# Nanobody designs against an MxaD family protein

The target is an MxaD family protein from a Gammaproteobacteria bacterium.

Target sequence: MEKIKEIKELIYPASSVWSIISDISRCDWVPGVESIELEGNKRVFKMQGMGRLVEEILSCDNDEMKLTYSAIETIAPISHHLATIKLTERDDKTIFEWSTEIDPPEFSDAIRQGMLASLDKLEEVLKNT

Starting nanobody, numbered sequentially rather than by an antibody scheme: EVQLVESGGGLVQPGGSLRLSCAASGFAFSSSVMSWVRQAPGKGLEWIGRISTNGNTDYNPSLESLVTISRDNSKNTLYLQMNSLRAEDTATYYCARAALFFENNVFKVYMDVWGQGTTVTVSS

In silico complex, binder last:
Amino acid sequence: MEKIKEIKELIYPASSVWSIISDISRCDWVPGVESIELEGNKRVFKMQGMGRLVEEILSCDNDEMKLTYSAIETIAPISHHLATIKLTERDDKTIFEWSTEIDPPEFSDAIRQGMLASLDKLEEVLKNT
Amino acid sequence: EVQLVESGGGLVQPGGSLRLSCAASGFAFSSSVMSWVRQAPGKGLEWIGRISTNGNTDYNPSLESLVTISRDNSKNTLYLQMNSLRAEDTATYYCARAALFFENNVFKVYMDVWGQGTTVTVSS
């Protein structure tokens, strides 16, 4: 098992960032995803290059600005995935923390690059808000 | 050098069982996700299933009732158990190492190391 953690300061209020993150069907900030269907506590989508994924939303805490989710169906050869996004407001800015547990550990580089690409795209979305 | 060598193929009668082996060398087998793939004569590749580093398996739904993938990390060996074999299971069977990459804003899953295959013929 490998643990990944990315921390980024965003020059936007935490409420603005959280409104995007807590809208769990919103995918304009995620590379290769054009739409997300909600099915109870699950989000179902296609990701370019990987096909169909199902993620289970384990918790979405608006007071703590913390979202925890796990990929539970994927054609990627992953045996464990657990991710947490946590926002902290600092002055008028956001500390965006993204942690992911992944097994097998050799996929950690690919997962980290996908997280970094999503953070870049999120910043683009925020600029256009 | 990274190598995968399959063995255990041969002729088997319909309804029979067969266990294939795949010997791995030149890489950290215990840290790799491994797959089985087959190719029937004149057909394309068909993914059979995969096994994670901790032994969790995921199968092609059409084959799930017929196959079991296992691994022995102490022997660097991957196994495919096949039961209730049919003529349509005649194929060359390959073991392969699975890889996940992120390139050009797209995740990709592919097999980056392949064995040369072992042939299974199901015939009366």
């Amino acid at each position: 098992m490998e643990k990944i953690k990315e921390i980024k300061e965003l020059i936007y209020p935490a409420s603005s960032v959280w409104s995007i993150i807590s809208d769990i069907s919103r995918c304009d900030w995620v590379p290769g995803v054009e739409s997300i269907e909600l099915e109870g506590n699950k989000r179902v989508f296609k990701m370019q290059g990987m096909g169909r994924l199902v993620e289970e939303i384990l918790s979405c805490d608006n007071d703590e600005m913390k979202l925890t989710y796990s990929a539970i169906e994927t054609i990627a050869p992953i045996s464990h995935h657990l991710a947490t996004i946590k926002l902290t407001e600092r002055d008028d800015k956001t500390i965006f923390e993204w942690s992911t547990e992944i097994d097998p550990p050799e996929f950690s580089d690919a997962i980290r690059q996908g997280m970094l690409a999503s953070l870049d795209k999120l910043e683009e979305v925020l600029k256009n808000t | 050098e990274v190598q995968l060598v399959e063995s255990g193929g041969g002729l088997v009668q319909p309804g029979g069982s067969l266990r294939l082996s795949c010997a791995a060398s030149g890489f950290a087998f215990s840290s790799s996700v491994m797959s089985w793939v087959r190719q029937a004569p004149g057909k394309g590749l068909e993914w059979i299933g995969r096994i994670s580093t901790n032994g969790n398996t995921d199968y092609n739904p059409s084959l799930e009732s017929l196959v079991t993938i296992s691994r022995d990390n102490s022997k660097n060996t991957l196994y495919l158990q096949m039961n209730s074999l049919r003529a349509e299971d005649t194929a060359t069977y390959y073991c392969a190492r699975a890889a996940l990459f992120f390139e050009n804003n797209v995740f990709k899953v592919y097999m980056d190391v392949w064995g040369q295959g072992t042939t299974v013929t199901v015939s009366s």

Every structure and binding outcome described here is computed, and none has been measured.

1. What does F102M do in the nanobody's CDR3? It trades an aromatic ring for a flexible, sulfur-containing chain. The starting design, our first template, has no reliable placement on the target, so the contacts of F102 are unknown. Result: this design is a poorer predicted binder, and the template stays. Its placement is also uncertain, leaving only a hint that the ring is useful.

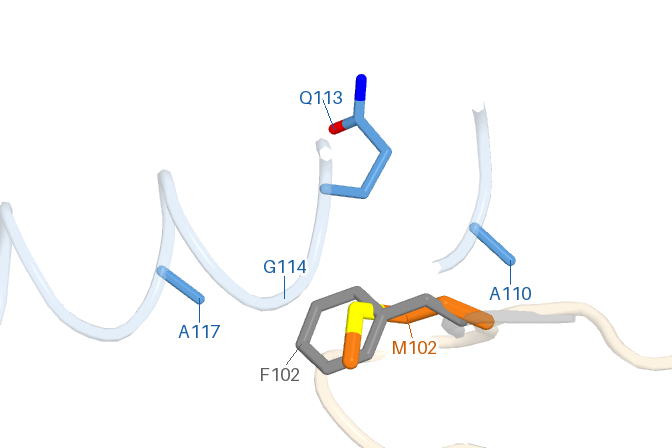
F102M with target A110, Q113, G114 and A117, showing the old side chain in gray, the new one in orange and target residues in blue. In every panel, a dashed line is a polar contact in that particular model; the text goes by what most predictions agree on, which may be fewer bonds.

2. How does L100S fare? A small polar serine replaces a hydrophobic CDR3 leucine whose partners are unknown. Result: the substitution makes a poorer predicted binder and is dropped. No contacts can be assigned to the serine, though the position may prefer a larger, greasier side chain.

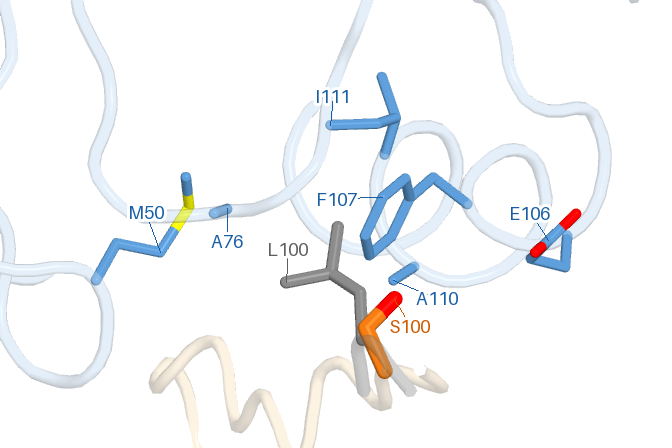
L100S with target residues including M50, A76, F107 and I111.

3. What happens with R50L in CDR2? This removes the positive charge of an arginine with no established contacts. Result: predicted binding is about the same, and the template keeps R50. The leucine is modelled against target P77, a reasonable nonpolar pairing that brings no overall advantage.

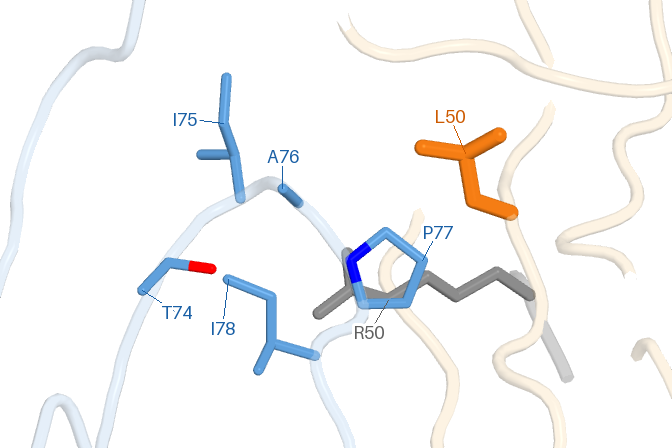
R50L beside the target stretch from T74 to I78.

4. What about V33L+F102A? The pair enlarges a CDR1 valine and cuts the CDR3 ring back to a methyl group, with neither old residue reliably located on the target. Result: this is a poorer predicted binder, so neither substitution is kept. The binding geometry remains unsettled, and the two effects cannot be separated.

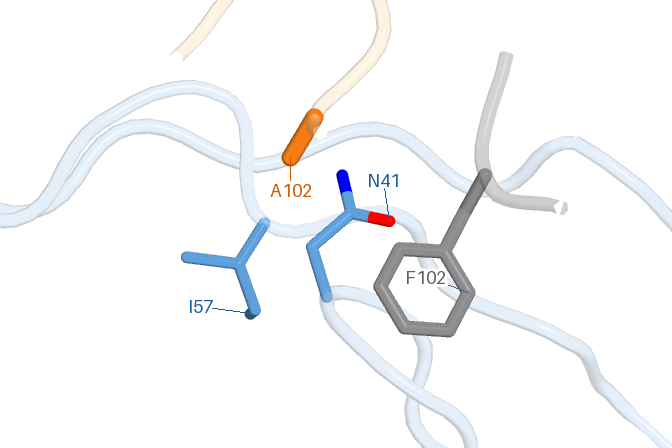
F102A with target N41 and I57, the old binder laid onto the new pose.

5. How does F102T compare? Threonine is short, branched and polar, unlike the phenylalanine, whose partners are still undefined. Result: the design is a poorer predicted binder, and F102 stays. There are no dependable contacts to interpret, but losses with both methionine and threonine suggest that the ring's size or shape matters.

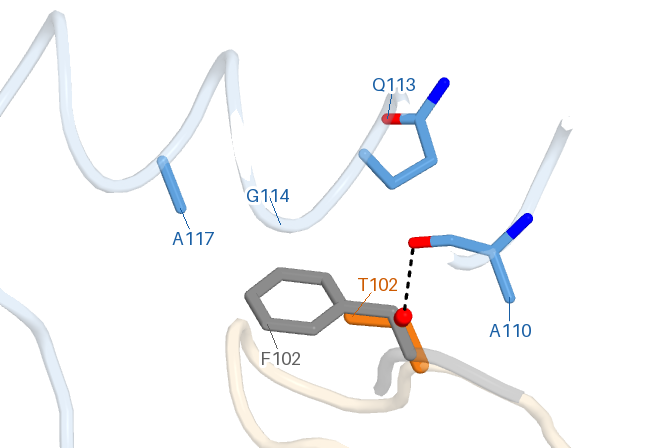
F102T with target A110, Q113, G114 and A117.

6. What does S32F+L100M do? It puts a ring in CDR1 and an unbranched hydrophobic chain in CDR3, replacing residues without known contacts. Result: this is a better predicted binder and becomes the template. The nanobody now has a defined placement, with F32 against target P104, E106 and F107, and M100 against target A76, P77, F107 and I111. Covering this largely nonpolar patch probably helps, although neither substitution can take the credit alone.

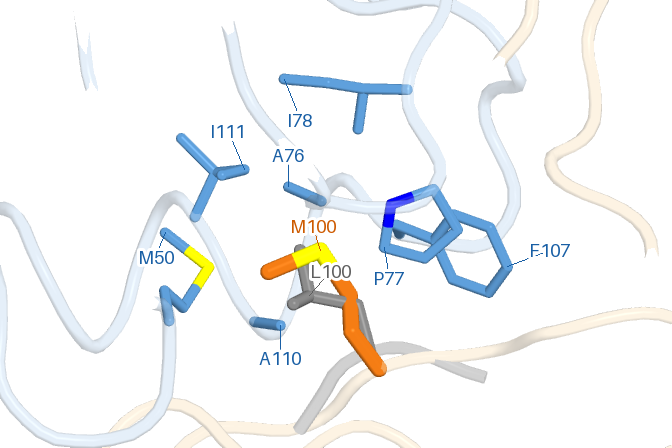
L100M with target residues including A76, P77, F107 and I111.

7. What is the effect of S31H in CDR1? The template's serine only grazes target S79 and P104. Result: histidine gives a far poorer predicted binder and is not kept. The nanobody can no longer be placed with confidence. Perhaps the ring needs more room than this site offers, since a light contact need not mean there is free space.

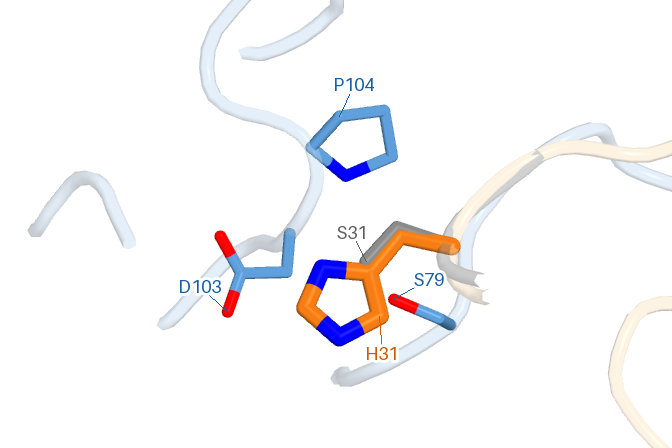
S31H laid onto the earlier design's pose, with target S79, D103 and P104.

8. How does the CDR1 pair S31E+V33L fare? In the template, S31 brushes target S79 and P104, while V33 rests on target P77. Result: the design is a far poorer predicted binder, and both substitutions are dropped. No trustworthy interface emerges. Both side chains grow and one gains a charge, so crowding or repulsion from nearby acidic target residues is possible.

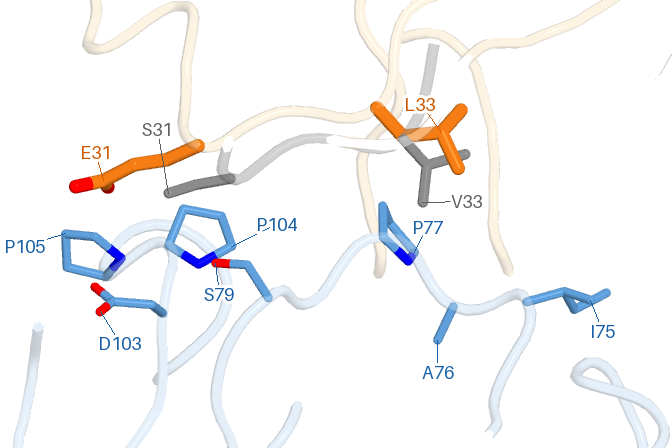
S31E+V33L with target residues including P77, S79, D103 and P104.

9. What follows from N105L in CDR3? The asparagine lies against target P31, and leucine offers a nonpolar side chain of similar size. Result: this is a much poorer predicted binder, so N105 stays. With no reliable placement, contacts cannot explain the loss. Asparagine may support a loop shape that leucine adopts less readily.

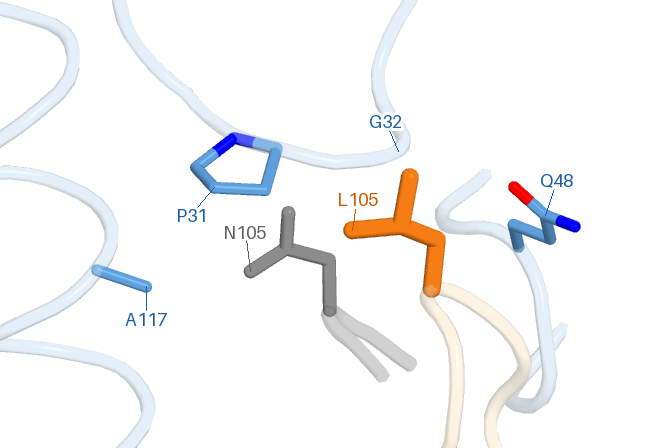
N105L laid onto the earlier design's pose, with target P31, G32, Q48 and A117.

10. What does F101S change? This CDR3 phenylalanine makes only glancing contact with target A110. Result: the design is a far better predicted binder and becomes the template. Serine touches target A110 just as lightly. Elsewhere, binder V109 gains contact with target I75, and binder F107 loses contact with target A110. These shifts do not readily explain so large a gain. One possibility is that shedding a bulky, underused ring lets the loop settle more comfortably.

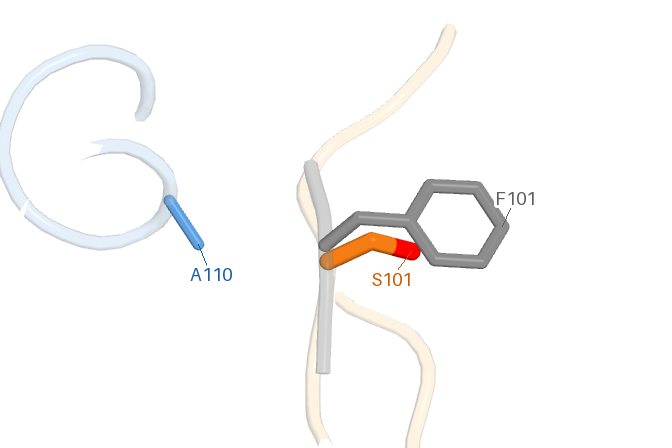
F101S beside target A110.

11. How does F32Y compare? It adds a hydroxyl to the CDR1 ring that lies against target P104, E106 and F107. Result: tyrosine makes a far poorer predicted binder, and F32 is retained. Of those partners, Y32 keeps only target F107, while binder R50 gains a hydrogen bond to the backbone of target T74. The hydroxyl may be hard to accommodate, shifting the ring and the surrounding interface.

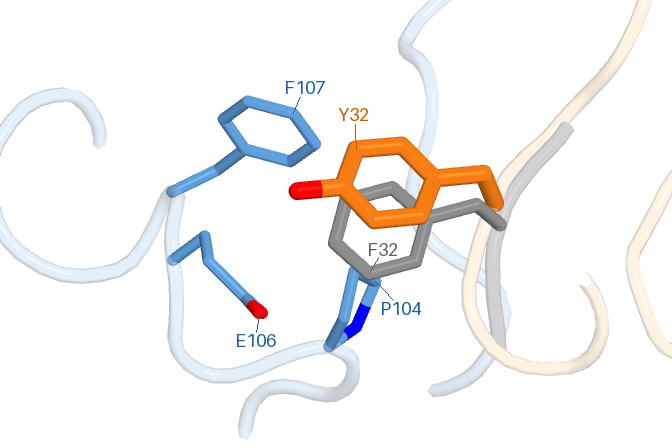
F32Y with target P104, E106 and F107.

12. What happens with A98I at the start of CDR3? The alanine sits against target P77, and isoleucine adds branched hydrophobic bulk. Result: a better predicted binder emerges and takes over as the template. I98 contacts target F107 instead, and CDR1 changes partners. Binder S31 meets target P105 and forms a backbone-to-backbone hydrogen bond with target E106, while binder V33 reaches target P104. Binder F32 gives up target P104 and F107, and binder R50 loses its packing against target I75. The larger side chain may help both by covering the target's ring and by reseating CDR1.

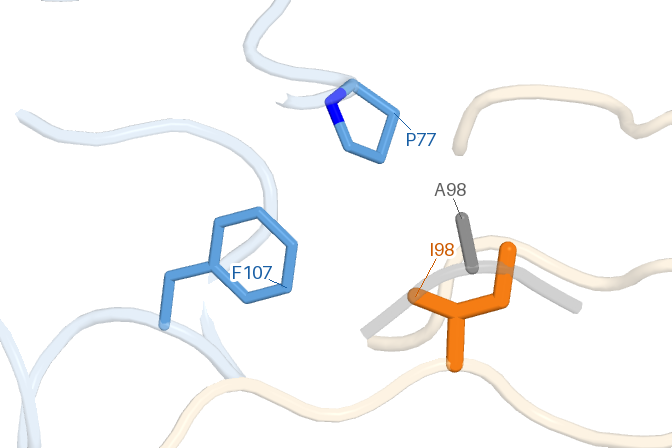
A98I with target P77 and F107.

13. What about A99L+F102Y in CDR3? Binder A99 skims target E106 and F107, while F102 lies along a target helix at A110, Q113, G114 and A117. Result: the pair yields a far poorer predicted binder and is discarded. Its position on the target is uncertain. Leucine could crowd the interface, or the tyrosine hydroxyl could suit the helix poorly, but this design cannot distinguish the two.

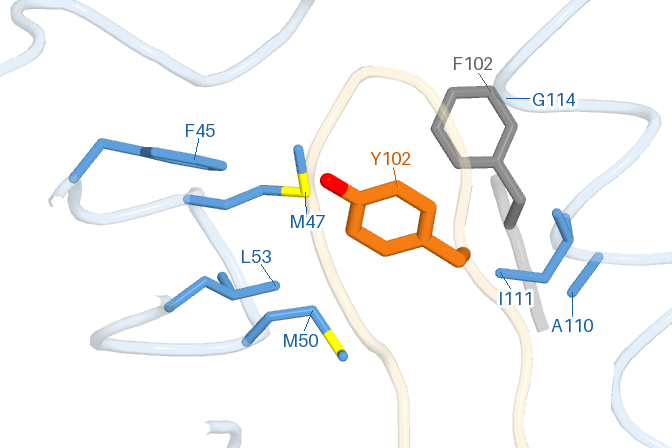
F102Y laid onto the earlier design's pose, with target residues including M47, M50, A110, I111 and G114.

14. How does M100L+F102Y fare? The template's M100 touches target M50, F107, A110 and I111, and its F102 covers target A110, Q113, G114 and A117. Result: this is a poorer predicted binder, and the template stands. Y102 keeps the same partners, while L100 exchanges target M50 for A76 and P77. Binder S31 and V33 lose the contacts gained in design 12, including the backbone hydrogen bond. Binder F32 returns to target P104 and F107, and I98 picks up target P77. This drift toward the older arrangement may account for the loss, though either substitution could cause it.

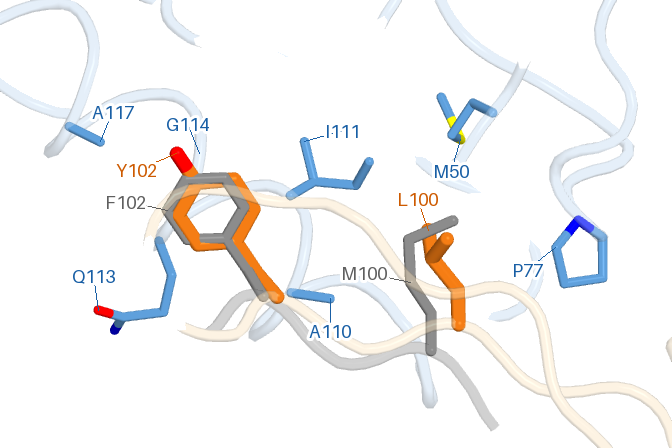
M100L+F102Y with target residues including M50, P77, A110, G114 and A117.

15. What is the effect of F102N? A small polar amide replaces the ring lying across target A110, Q113, G114 and A117. Result: the design is a far poorer predicted binder and is set aside. It has no dependable placement. The target's alanines and glycine probably present a shallow nonpolar surface that a flat ring covers better than asparagine can.

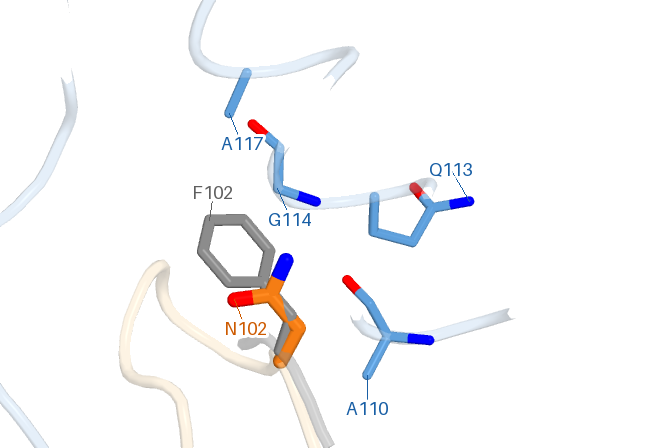
F102N laid onto the earlier design's pose, with target A110, Q113, G114 and A117.

16. What does T53V do in CDR2? The threonine hydrogen-bonds to target D103 and leans on target P104. Valine has nearly the same shape, with a methyl in place of the hydroxyl. Result: valine gives a poorer predicted binder, so T53 stays. V53 touches target S79 instead. As in design 14, binder S31 and V33 lose their newer contacts, F32 regains target P104 and F107, and I98 meets target P77. The threonine's hydrogen bond likely helps hold this side of the interface in position.

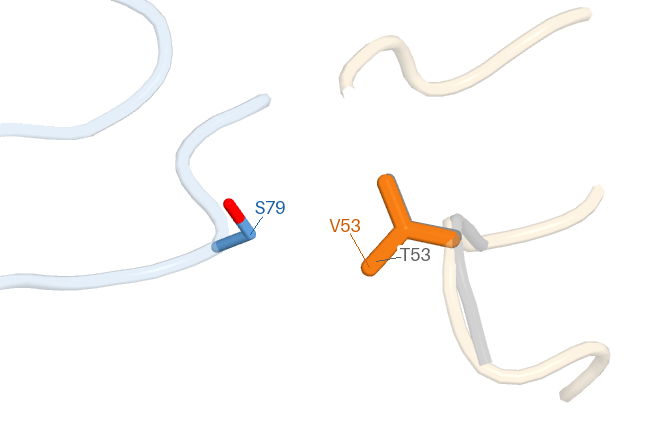
T53V with target S79, the old binder laid onto the new pose.

17. How does F102R compare? It puts a long, positively charged chain where the ring meets target A110, Q113, G114 and A117. Result: this is a far poorer predicted binder, and the template is unchanged. No convincing binding geometry is found. Size alone seems insufficient here, presumably because a flexible, charged group is a poor match for this mostly nonpolar helix face.

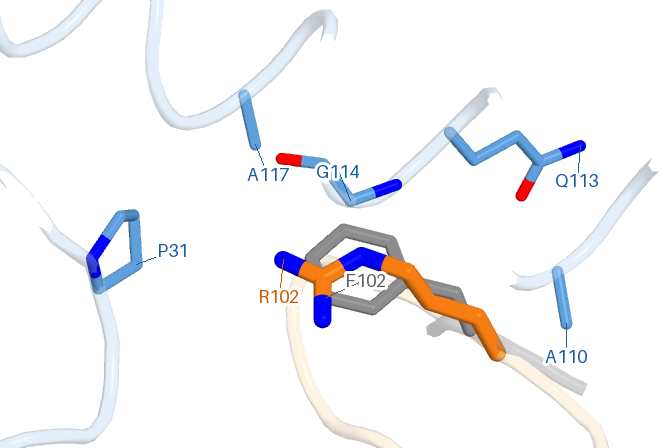
F102R with target P31, A110, Q113, G114 and A117.

The best of the series is design 12, which carries S32F+A98I+L100M+F101S. It is a far better predicted binder than the start, and its interface is modelled with confidence.

Its sequence is: EVQLVESGGGLVQPGGSLRLSCAASGFAFSSFVMSWVRQAPGKGLEWIGRISTNGNTDYNPSLESLVTISRDNSKNTLYLQMNSLRAEDTATYYCARIAMSFENNVFKVYMDVWGQGTTVTVSS

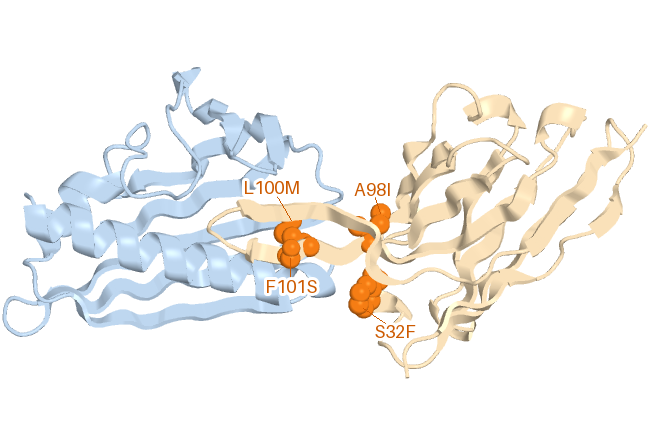
The whole final complex, with the target in pale blue, the binder in pale orange and side chains that differ from the start as orange spheres.

So what does this target want from a binder? The predictions favor hydrophobic CDR3 side chains over its helical surface. Binder I98 meets target F107, M100 covers target M50, F107, A110 and I111, and F102 lies along target A110, Q113, G114 and A117. Phenylalanine is preferred at binder position 102 over every alternative tried, although alanine and tyrosine appear only in pairs. The binder's own F107, never varied, joins this patch and also reaches target M47.

Around that core, the predictions favor a small serine at binder position 31, whose backbone bonds to target E106, and phenylalanine over tyrosine at 32. They also favor a threonine at 53 that can hydrogen-bond to target D103, and asparagine over leucine at 105, beside target P31. Binder V33, R50 and V109 gather around target P77, and binder V106 touches target Q48. R50 also bonds to the backbone of target I75, though leucine does about as well there in the starting design.

The predictions argue against bulk at binder position 31, against polar or charged replacements at 102, and against phenylalanine at 101, where serine does far better. Leucine at 33 or 99 is suspect, but is never tested alone. Added hydrophobic bulk appears to pay where it meets the target's nonpolar patch, while replacing the polar residues at binder positions 53 and 105 with greasy ones weakens predicted binding.